# Designing a minibinder against frataxin

The binder covers a patch of β-sheet and adjoining loops on frataxin from Pleistophoridae. Valines, serines and a tryptophan lie across this surface, with charged and polar residues around them.

Target sequence: MLQKIADQRSYLTAAHNTLTALEKKLDNDYGEIEHNNNVIEYTVDGVGRYVVSRQPSVMELWVSSPITGPSKFGMVEKKFVEKKNGMEIMKYFEMEMERIKRMLGNR

Starting binder, 63 residues: NPPPEFSKEEIREVVRAVRRYARKNPVTAKTIMEIVKEYLKERGLDSEDAVDNLLMKVIFALQ

Predicted complex (target, then binder):
Amino acid sequence: MLQKIADQRSYLTAAHNTLTALEKKLDNDYGEIEHNNNVIEYTVDGVGRYVVSRQPSVMELWVSSPITGPSKFGMVEKKFVEKKNGMEIMKYFEMEMERIKRMLGNR
Amino acid sequence: NPPPEFSKEEIREVVRAVRRYARKNPVTAKTIMEIVKEYLKERGLDSEDAVDNLLMKVIFALQ
């Protein structure tokens, strides 16, 4: 019981810090960000909408991308890494931003 | 106490409610969250964690 409480508390802190960092990264000229409760919505005209939120039951962060579809990020050492490929969520969004730039530049 | 997992049928119920709303209204993550909150409130499960647990399952099902 005490370990599960400590693990959940650690998750909530790491998730908060990660969502805060994502909010800063996504506050840019390519799109519009909205943050309500534990949900970030990032909208890029001509591309679509990203949604990022907590999934506390499994201690994850989930991302819906209009380009690459759904992705699930598990917590490892206070960071969130994609289960399929081990990519850390901040790097994932760097790659998504490159995809966005390519889509906007291919006119 | 972690919130319960939601069955596929529970997720589909909420998806249907979102799709019904979408026929007449624009839909955002905030709109979906409000529908999720109402669904959970009717069932006495309206904790912040329960909302978060159900919300993304509904969003993933809508993609």

All structures and outcomes here are computed, so real binding may differ. Each variant is made from the best design so far, called the template, and compared with it. Swaps always name binder residues. At the start, the binder's third helix lies against the sheet, while its second helix and the preceding loop meet one edge.

## 1. P3E

P3, in the binder's N-terminal loop, has no lasting contact with the target. For the P3E variant, binding probably deteriorates. The glutamate rests against the target's S57, which does not explain the loss. The starting design remains the template.

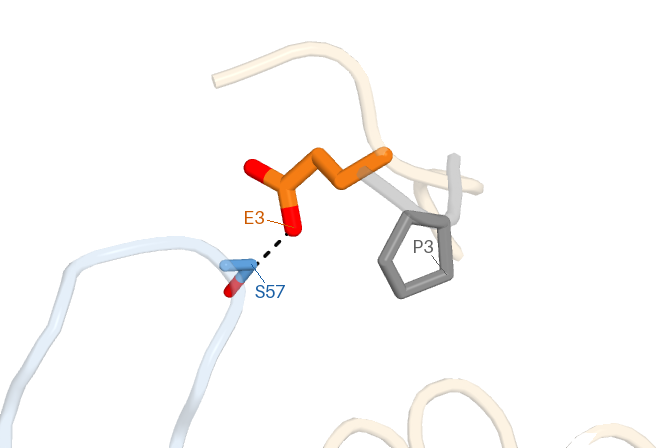
P3E beside target S57, with the old side chain in gray, the new one in orange and target residues in blue. Throughout, dashed lines are the polar contacts of just the one model drawn; the discussion ignores those that don't recur across predictions.

## 2. P2E, P3E, E5K, K37A

P2, P3 and E5 make no persistent target contacts, and K37 in helix 2 only grazes the target's N37. Predicted affinity increases, and this variant becomes the template.

E3 now packs against the target's V58 and W62, and E2 brushes S57, while binder K5 and A37 stay clear. Binder D52 and N53 gain hydrogen bonds to the target's Q55, and M33 shifts from target N37 to V39. D49 and D52 lose their salt bridges to target R54. Since P3E alone is unfavorable, its companions seem to matter, perhaps by repositioning the loop.

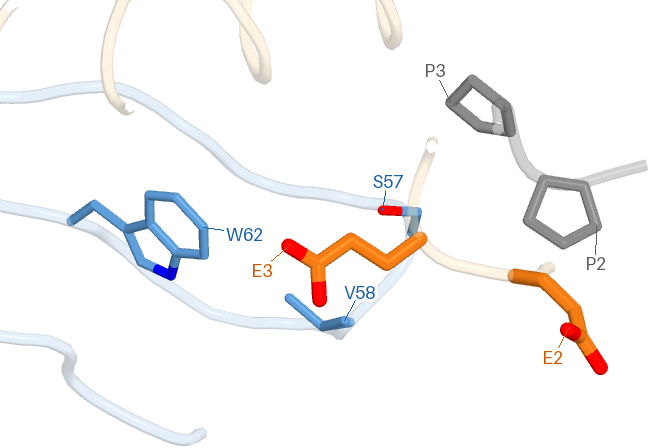
P3E and P2E near target S57, V58 and W62, with the old binder overlaid on the new pose.

## 3. E2V, K30M, E48P, F60S

E2 and K30 lightly touch the target's S57 and N36, respectively. In helix 3, E48 hydrogen-bonds to target N38, and F60 lies against W62, V63, S64 and P70. After these swaps, the binder likely binds much more loosely.

No reliable pose emerges. Serine would leave most of the phenyl ring's space empty, and proline could disturb the helix, but neither swap is tested alone.

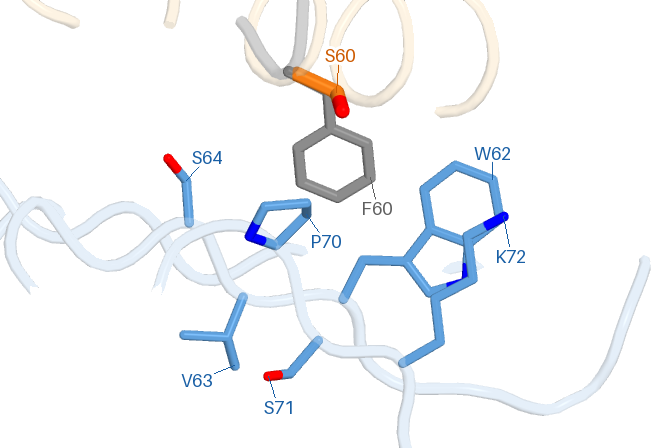
F60S overlaid on the template's pose, near target W62, S64, P70 and K72.

## 4. A29H

A29, in helix 2, packs against the target's E41 and V51 and hydrogen-bonds to E41 through its backbone. One would expect the A29H variant to bind far more weakly than the template.

Its placement on the target is uncertain. With only one swap made, the loss traces to this position, where an imidazole ring probably cannot fit the space that holds a methyl group.

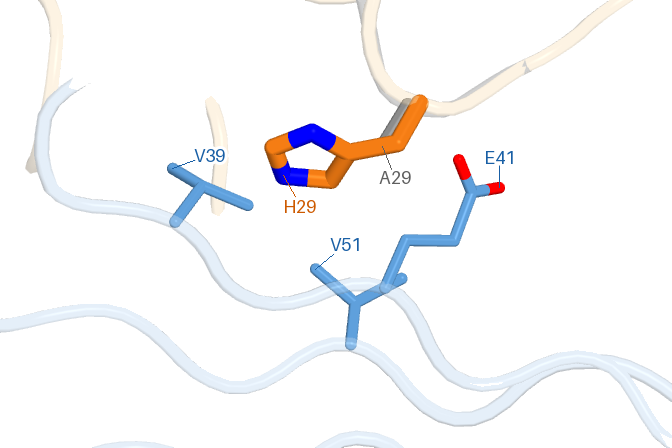
A29H overlaid on the template's pose, near target V39, E41 and V51.

## 5. E3P, D52Q, K57M, I59L

E3 packs on the target's V58 and W62, and D52 hydrogen-bonds to N38 and, through its backbone, to Q55. K57 leans on target W62, and I59 on V51. It seems that this combination is strongly unfavorable to binding.

M57 and L59 keep their partners, but P3 only skims the target's S57. Q52 turns to target V39 and the backbone of N37, and binder A29 loses touch with V51. Giving up the loop packing and the Q55 bond may both contribute.

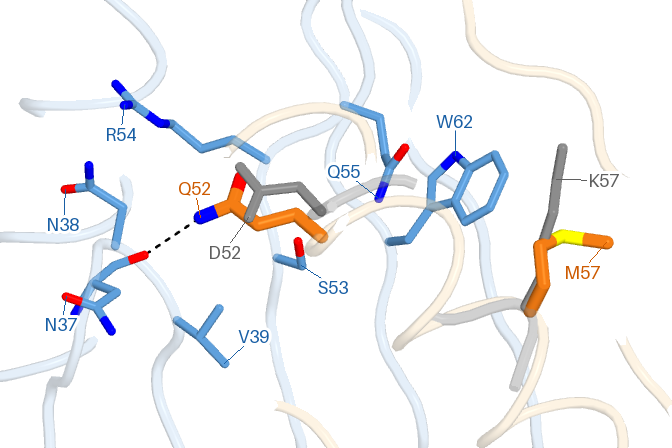
D52Q and K57M near target N37, N38, V39, Q55 and W62.

## 6. M33R, L55F, I59V

M33 and L55 both rest on the target's V39, and I59 rests on V51. For this variant, binding probably improves, and all three swaps enter the template.

F55 spreads across the target's V39, V51 and S53, V59 still meets V51, and R33 packs against N37. A flat aromatic ring plausibly covers the sheet better than leucine, although its share of the gain is not isolated. The gain comes despite lost contacts from binder A29, D49 and D52 to target V51, P56 and N38, respectively.

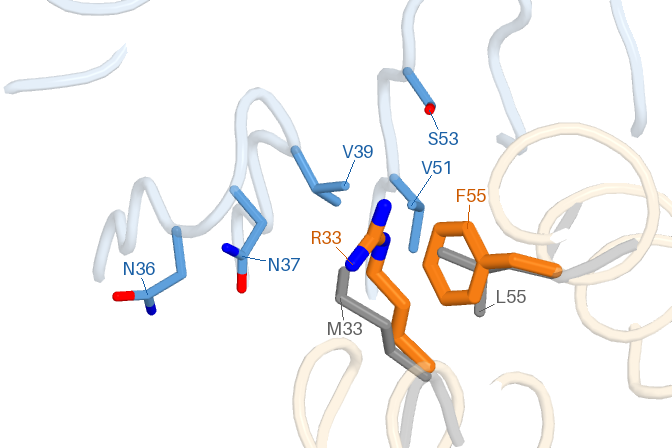
L55F and M33R near target N37, V39, V51 and S53.

## 7. P4H, K57Y, V59N, F60M

P4 grazes the target's S57, K57 packs on W62, and V59 packs on V51. F60 covers the target patch from W62 to S64, along with P70. Computed affinity falls sharply relative to the template.

The variant has no trustworthy pose. Asparagine would put a polar amide against a nonpolar valine, and methionine lacks the rigid face of phenylalanine. Either could be costly.

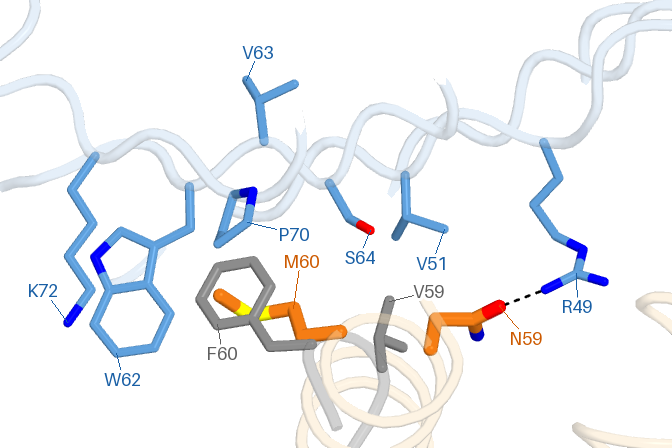
F60M and V59N near target V51, W62, S64 and P70.

## 8. T28N, I32E, F55H, F60I

T28 lightly touches the target's E41 and R49, and I32 brushes R49. F55 covers target V39, V51 and S53, while F60 fills its site beside W62. After these swaps, the binder likely holds on far more loosely.

The prediction settles on no clear arrangement. Both phenyl rings are gone, replaced by a more polar ring and a smaller branched chain, so poorer nonpolar packing is a reasonable suspect.

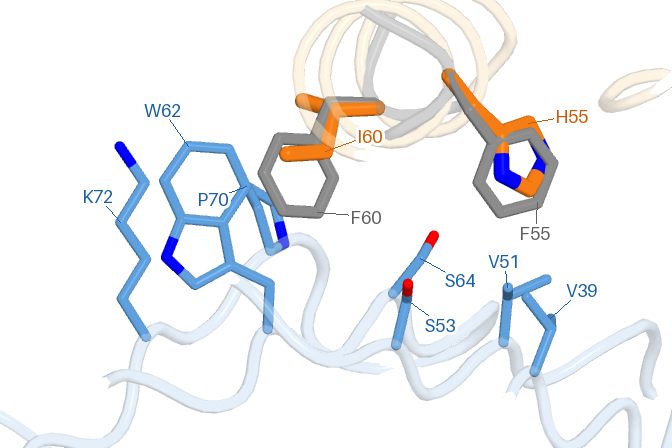
F60I and F55H overlaid on the template's pose, near target V39, V51, W62 and P70.

## 9. P4Q, D49L, F55W, V59W

P4 skims the target's S57, and D49 skims P56 and S57. F55 and V59, a helical turn apart, share target V51, with F55 also reaching V39 and S53. One would expect this variant to bind much more weakly.

No dependable pose is found. Neighboring tryptophans may be too bulky to let the helix lie against the sheet, even though they add nonpolar surface.

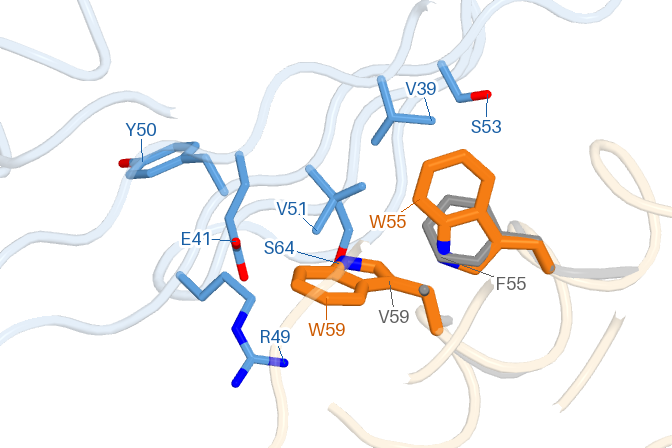
F55W and V59W overlaid on the template's pose, near target V39, V51 and S53.

## 10. D52R

D52 hydrogen-bonds through its backbone to the target's Q55. It seems that D52R is unfavorable to binding, and the template stands.

R52 keeps that bond and adds packing against the target's R54 and P56. Placing a positive charge beside R54, where there was a negative one, may cost more than the packing returns.

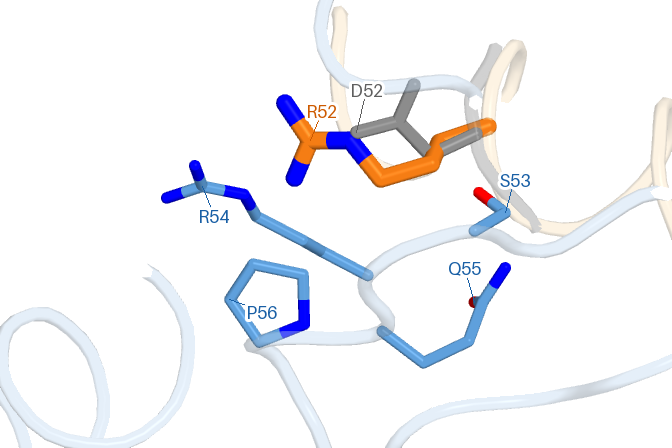
D52R near target R54, Q55 and P56.

## 11. E2Q

E2 makes only a glancing contact with the target's S57. For the E2Q variant, binding probably persists about unchanged.

Glutamine touches S57 just as lightly, suggesting that the charge here matters little. The template keeps E2.

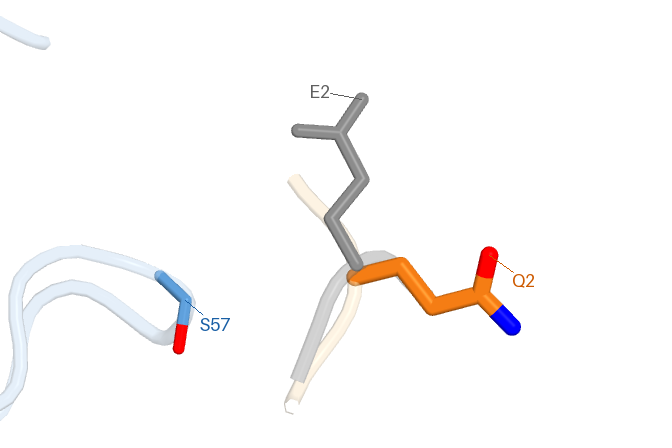
E2Q beside target S57.

## 12. E2Q, A29G, F60W

E2 brushes the target's S57, A29 packs against and hydrogen-bonds to E41, and F60 sits on W62, V63, S64 and P70. Predicted affinity drops far below that of the template.

The binder cannot be placed with confidence. Because E2Q alone is neutral, suspicion falls on the other swaps. Glycine removes a packing methyl group and may loosen helix 2, while tryptophan may overfill the F60 site.

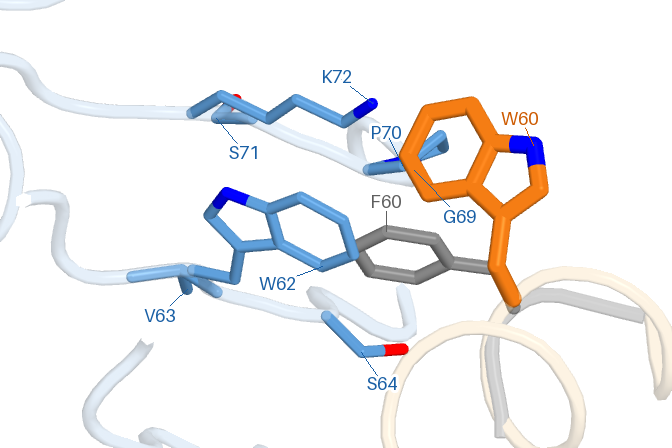
F60W overlaid on the template's pose, near target W62, S64, P70 and K72.

## 13. E3I, R33Q, K57I

E3 lies against the target's V58 and W62, R33 against N37, and K57 against W62. After these swaps, the binder likely binds much less tightly.

Q33 hydrogen-bonds to the target's N37, but I3 only grazes S57, and I57 scarcely reaches W62. The long side chains of glutamate and lysine may reach the tryptophan more easily than branched isoleucine, despite their charged tips.

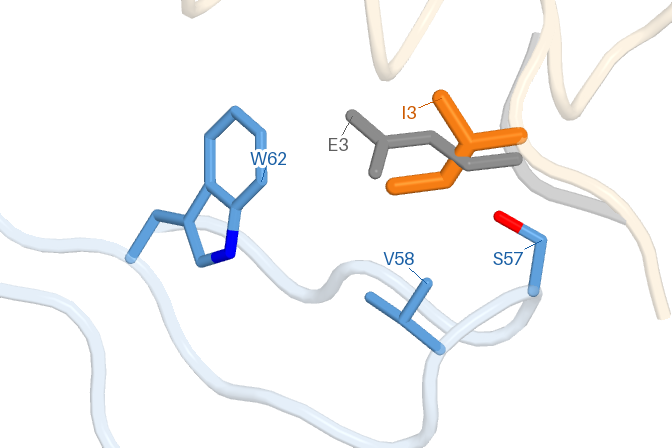
E3I near target S57, V58 and W62.

## 14. N53V

N53, in helix 3, hydrogen-bonds to the target's Q55. One would expect the N53V variant to bind more tightly, and it becomes the template.

V53 gives up the hydrogen bond and packs on the target's W62. Nonpolar contact with the indole ring is plausibly worth more than a polar bond for which water competes. Binder D49 also settles against target S57, while F60 loses V63 and K57 comes close to the like-charged target K72.

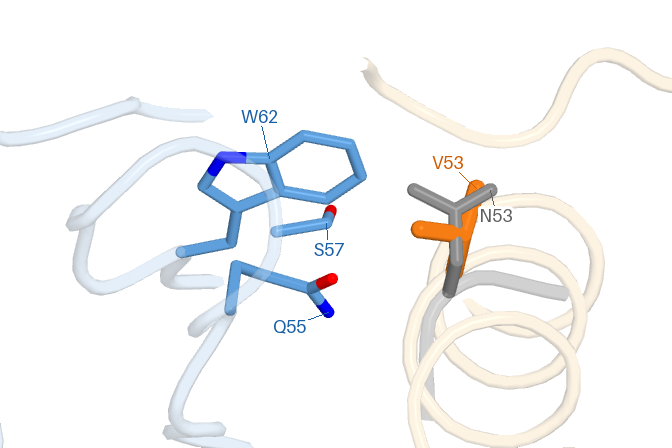
N53V near target Q55, S57 and W62.

## 15. V27I

V27, in the loop before helix 2, hydrogen-bonds through its backbone to the target's R49. It seems that V27I is inconsequential for binding.

Isoleucine keeps the same bond, as one might expect of a contact made by the main chain. The template retains valine.

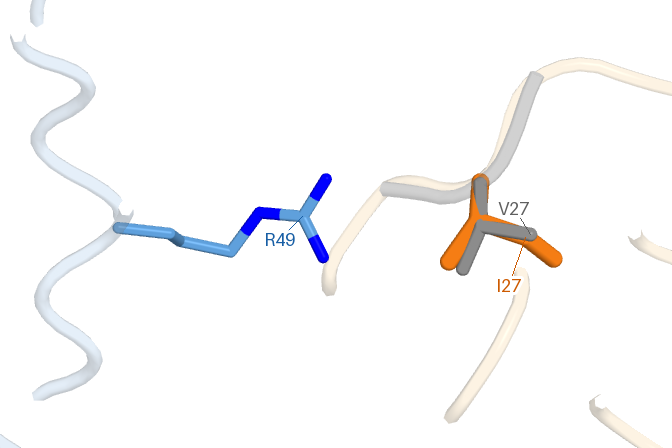
V27I beside target R49.

## 16. E3V, P4E, A29V, F55W

E3 packs on the target's V58 and W62, and P4 brushes S57. A29 sits against target E41, and F55 spans V39, V51 and S53. For this variant, binding probably deteriorates severely.

No convincing pose results. Larger side chains at binder positions 29 and 55 may crowd the sheet, in line with the earlier A29H and F55W variants, though the loop swaps could also contribute.

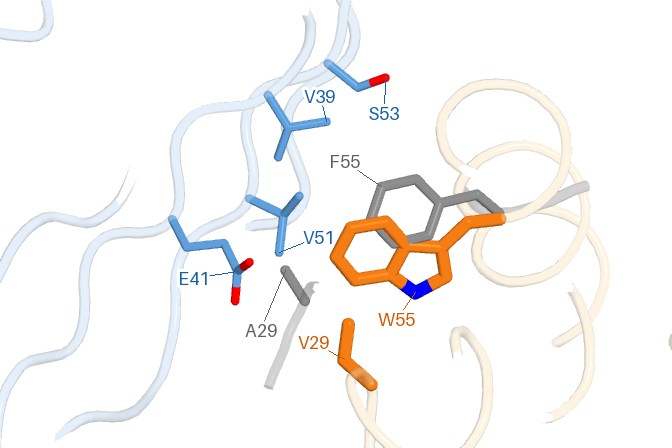
F55W and A29V overlaid on the template's pose, near target V39, E41, V51 and S53.

## What this target wants from a binder

The best design is variant 14, which carries P2E, P3E, E5K, M33R, K37A, N53V, L55F and I59V. It is predicted to bind far better than the starting design, with a confidently modelled interface.

Final binder: NEEPKFSKEEIREVVRAVRRYARKNPVTAKTIREIVAEYLKERGLDSEDAVDVLFMKVVFALQ

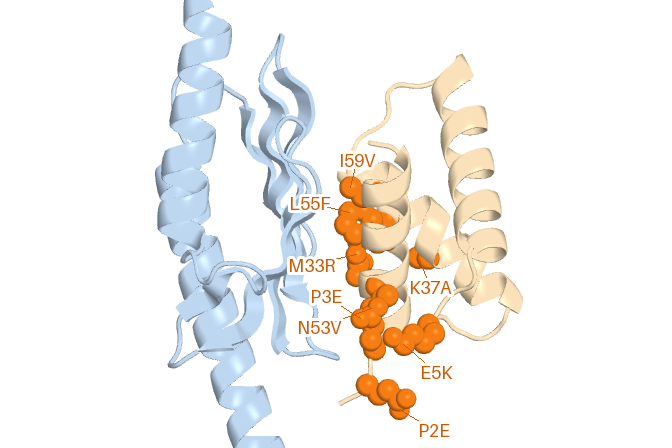
The final complex, with the target in pale blue, the binder in pale orange and side chains that differ from the start as orange spheres.

The predictions favor a closely fitted, largely nonpolar face on helix 3. Binder F55 covers the target's V39, V51 and S53, and V59 also rests on V51. M56, never varied, spans target V51, S53, W62 and V63, while F60 meets W62, S64 and P70. Every variant replacing either phenylalanine fares much worse, though always with other swaps present.

The target's W62 draws further packing from binder V53 and the long side chains of E3 and K57. The small nonpolar residue at position 53 is the only gain traced to a single swap, whereas E3 is favored only in combination.

Around the rim, binder E2, V27, A29 and D52 make backbone hydrogen bonds to target S57, R49, E41 and Q55, respectively, and Q63 hydrogen-bonds to S64. Positions 2 and 27 tolerate the conservative swaps tried, while position 29 appears to suit alanine best.

The predictions argue against bulk at binder position 29 and against arginine at 52, beside the target's R54. Less directly, they discourage tryptophan or polar side chains at 55, 59 and 60, and swaps that pull positions 3 and 57 away from the target's W62.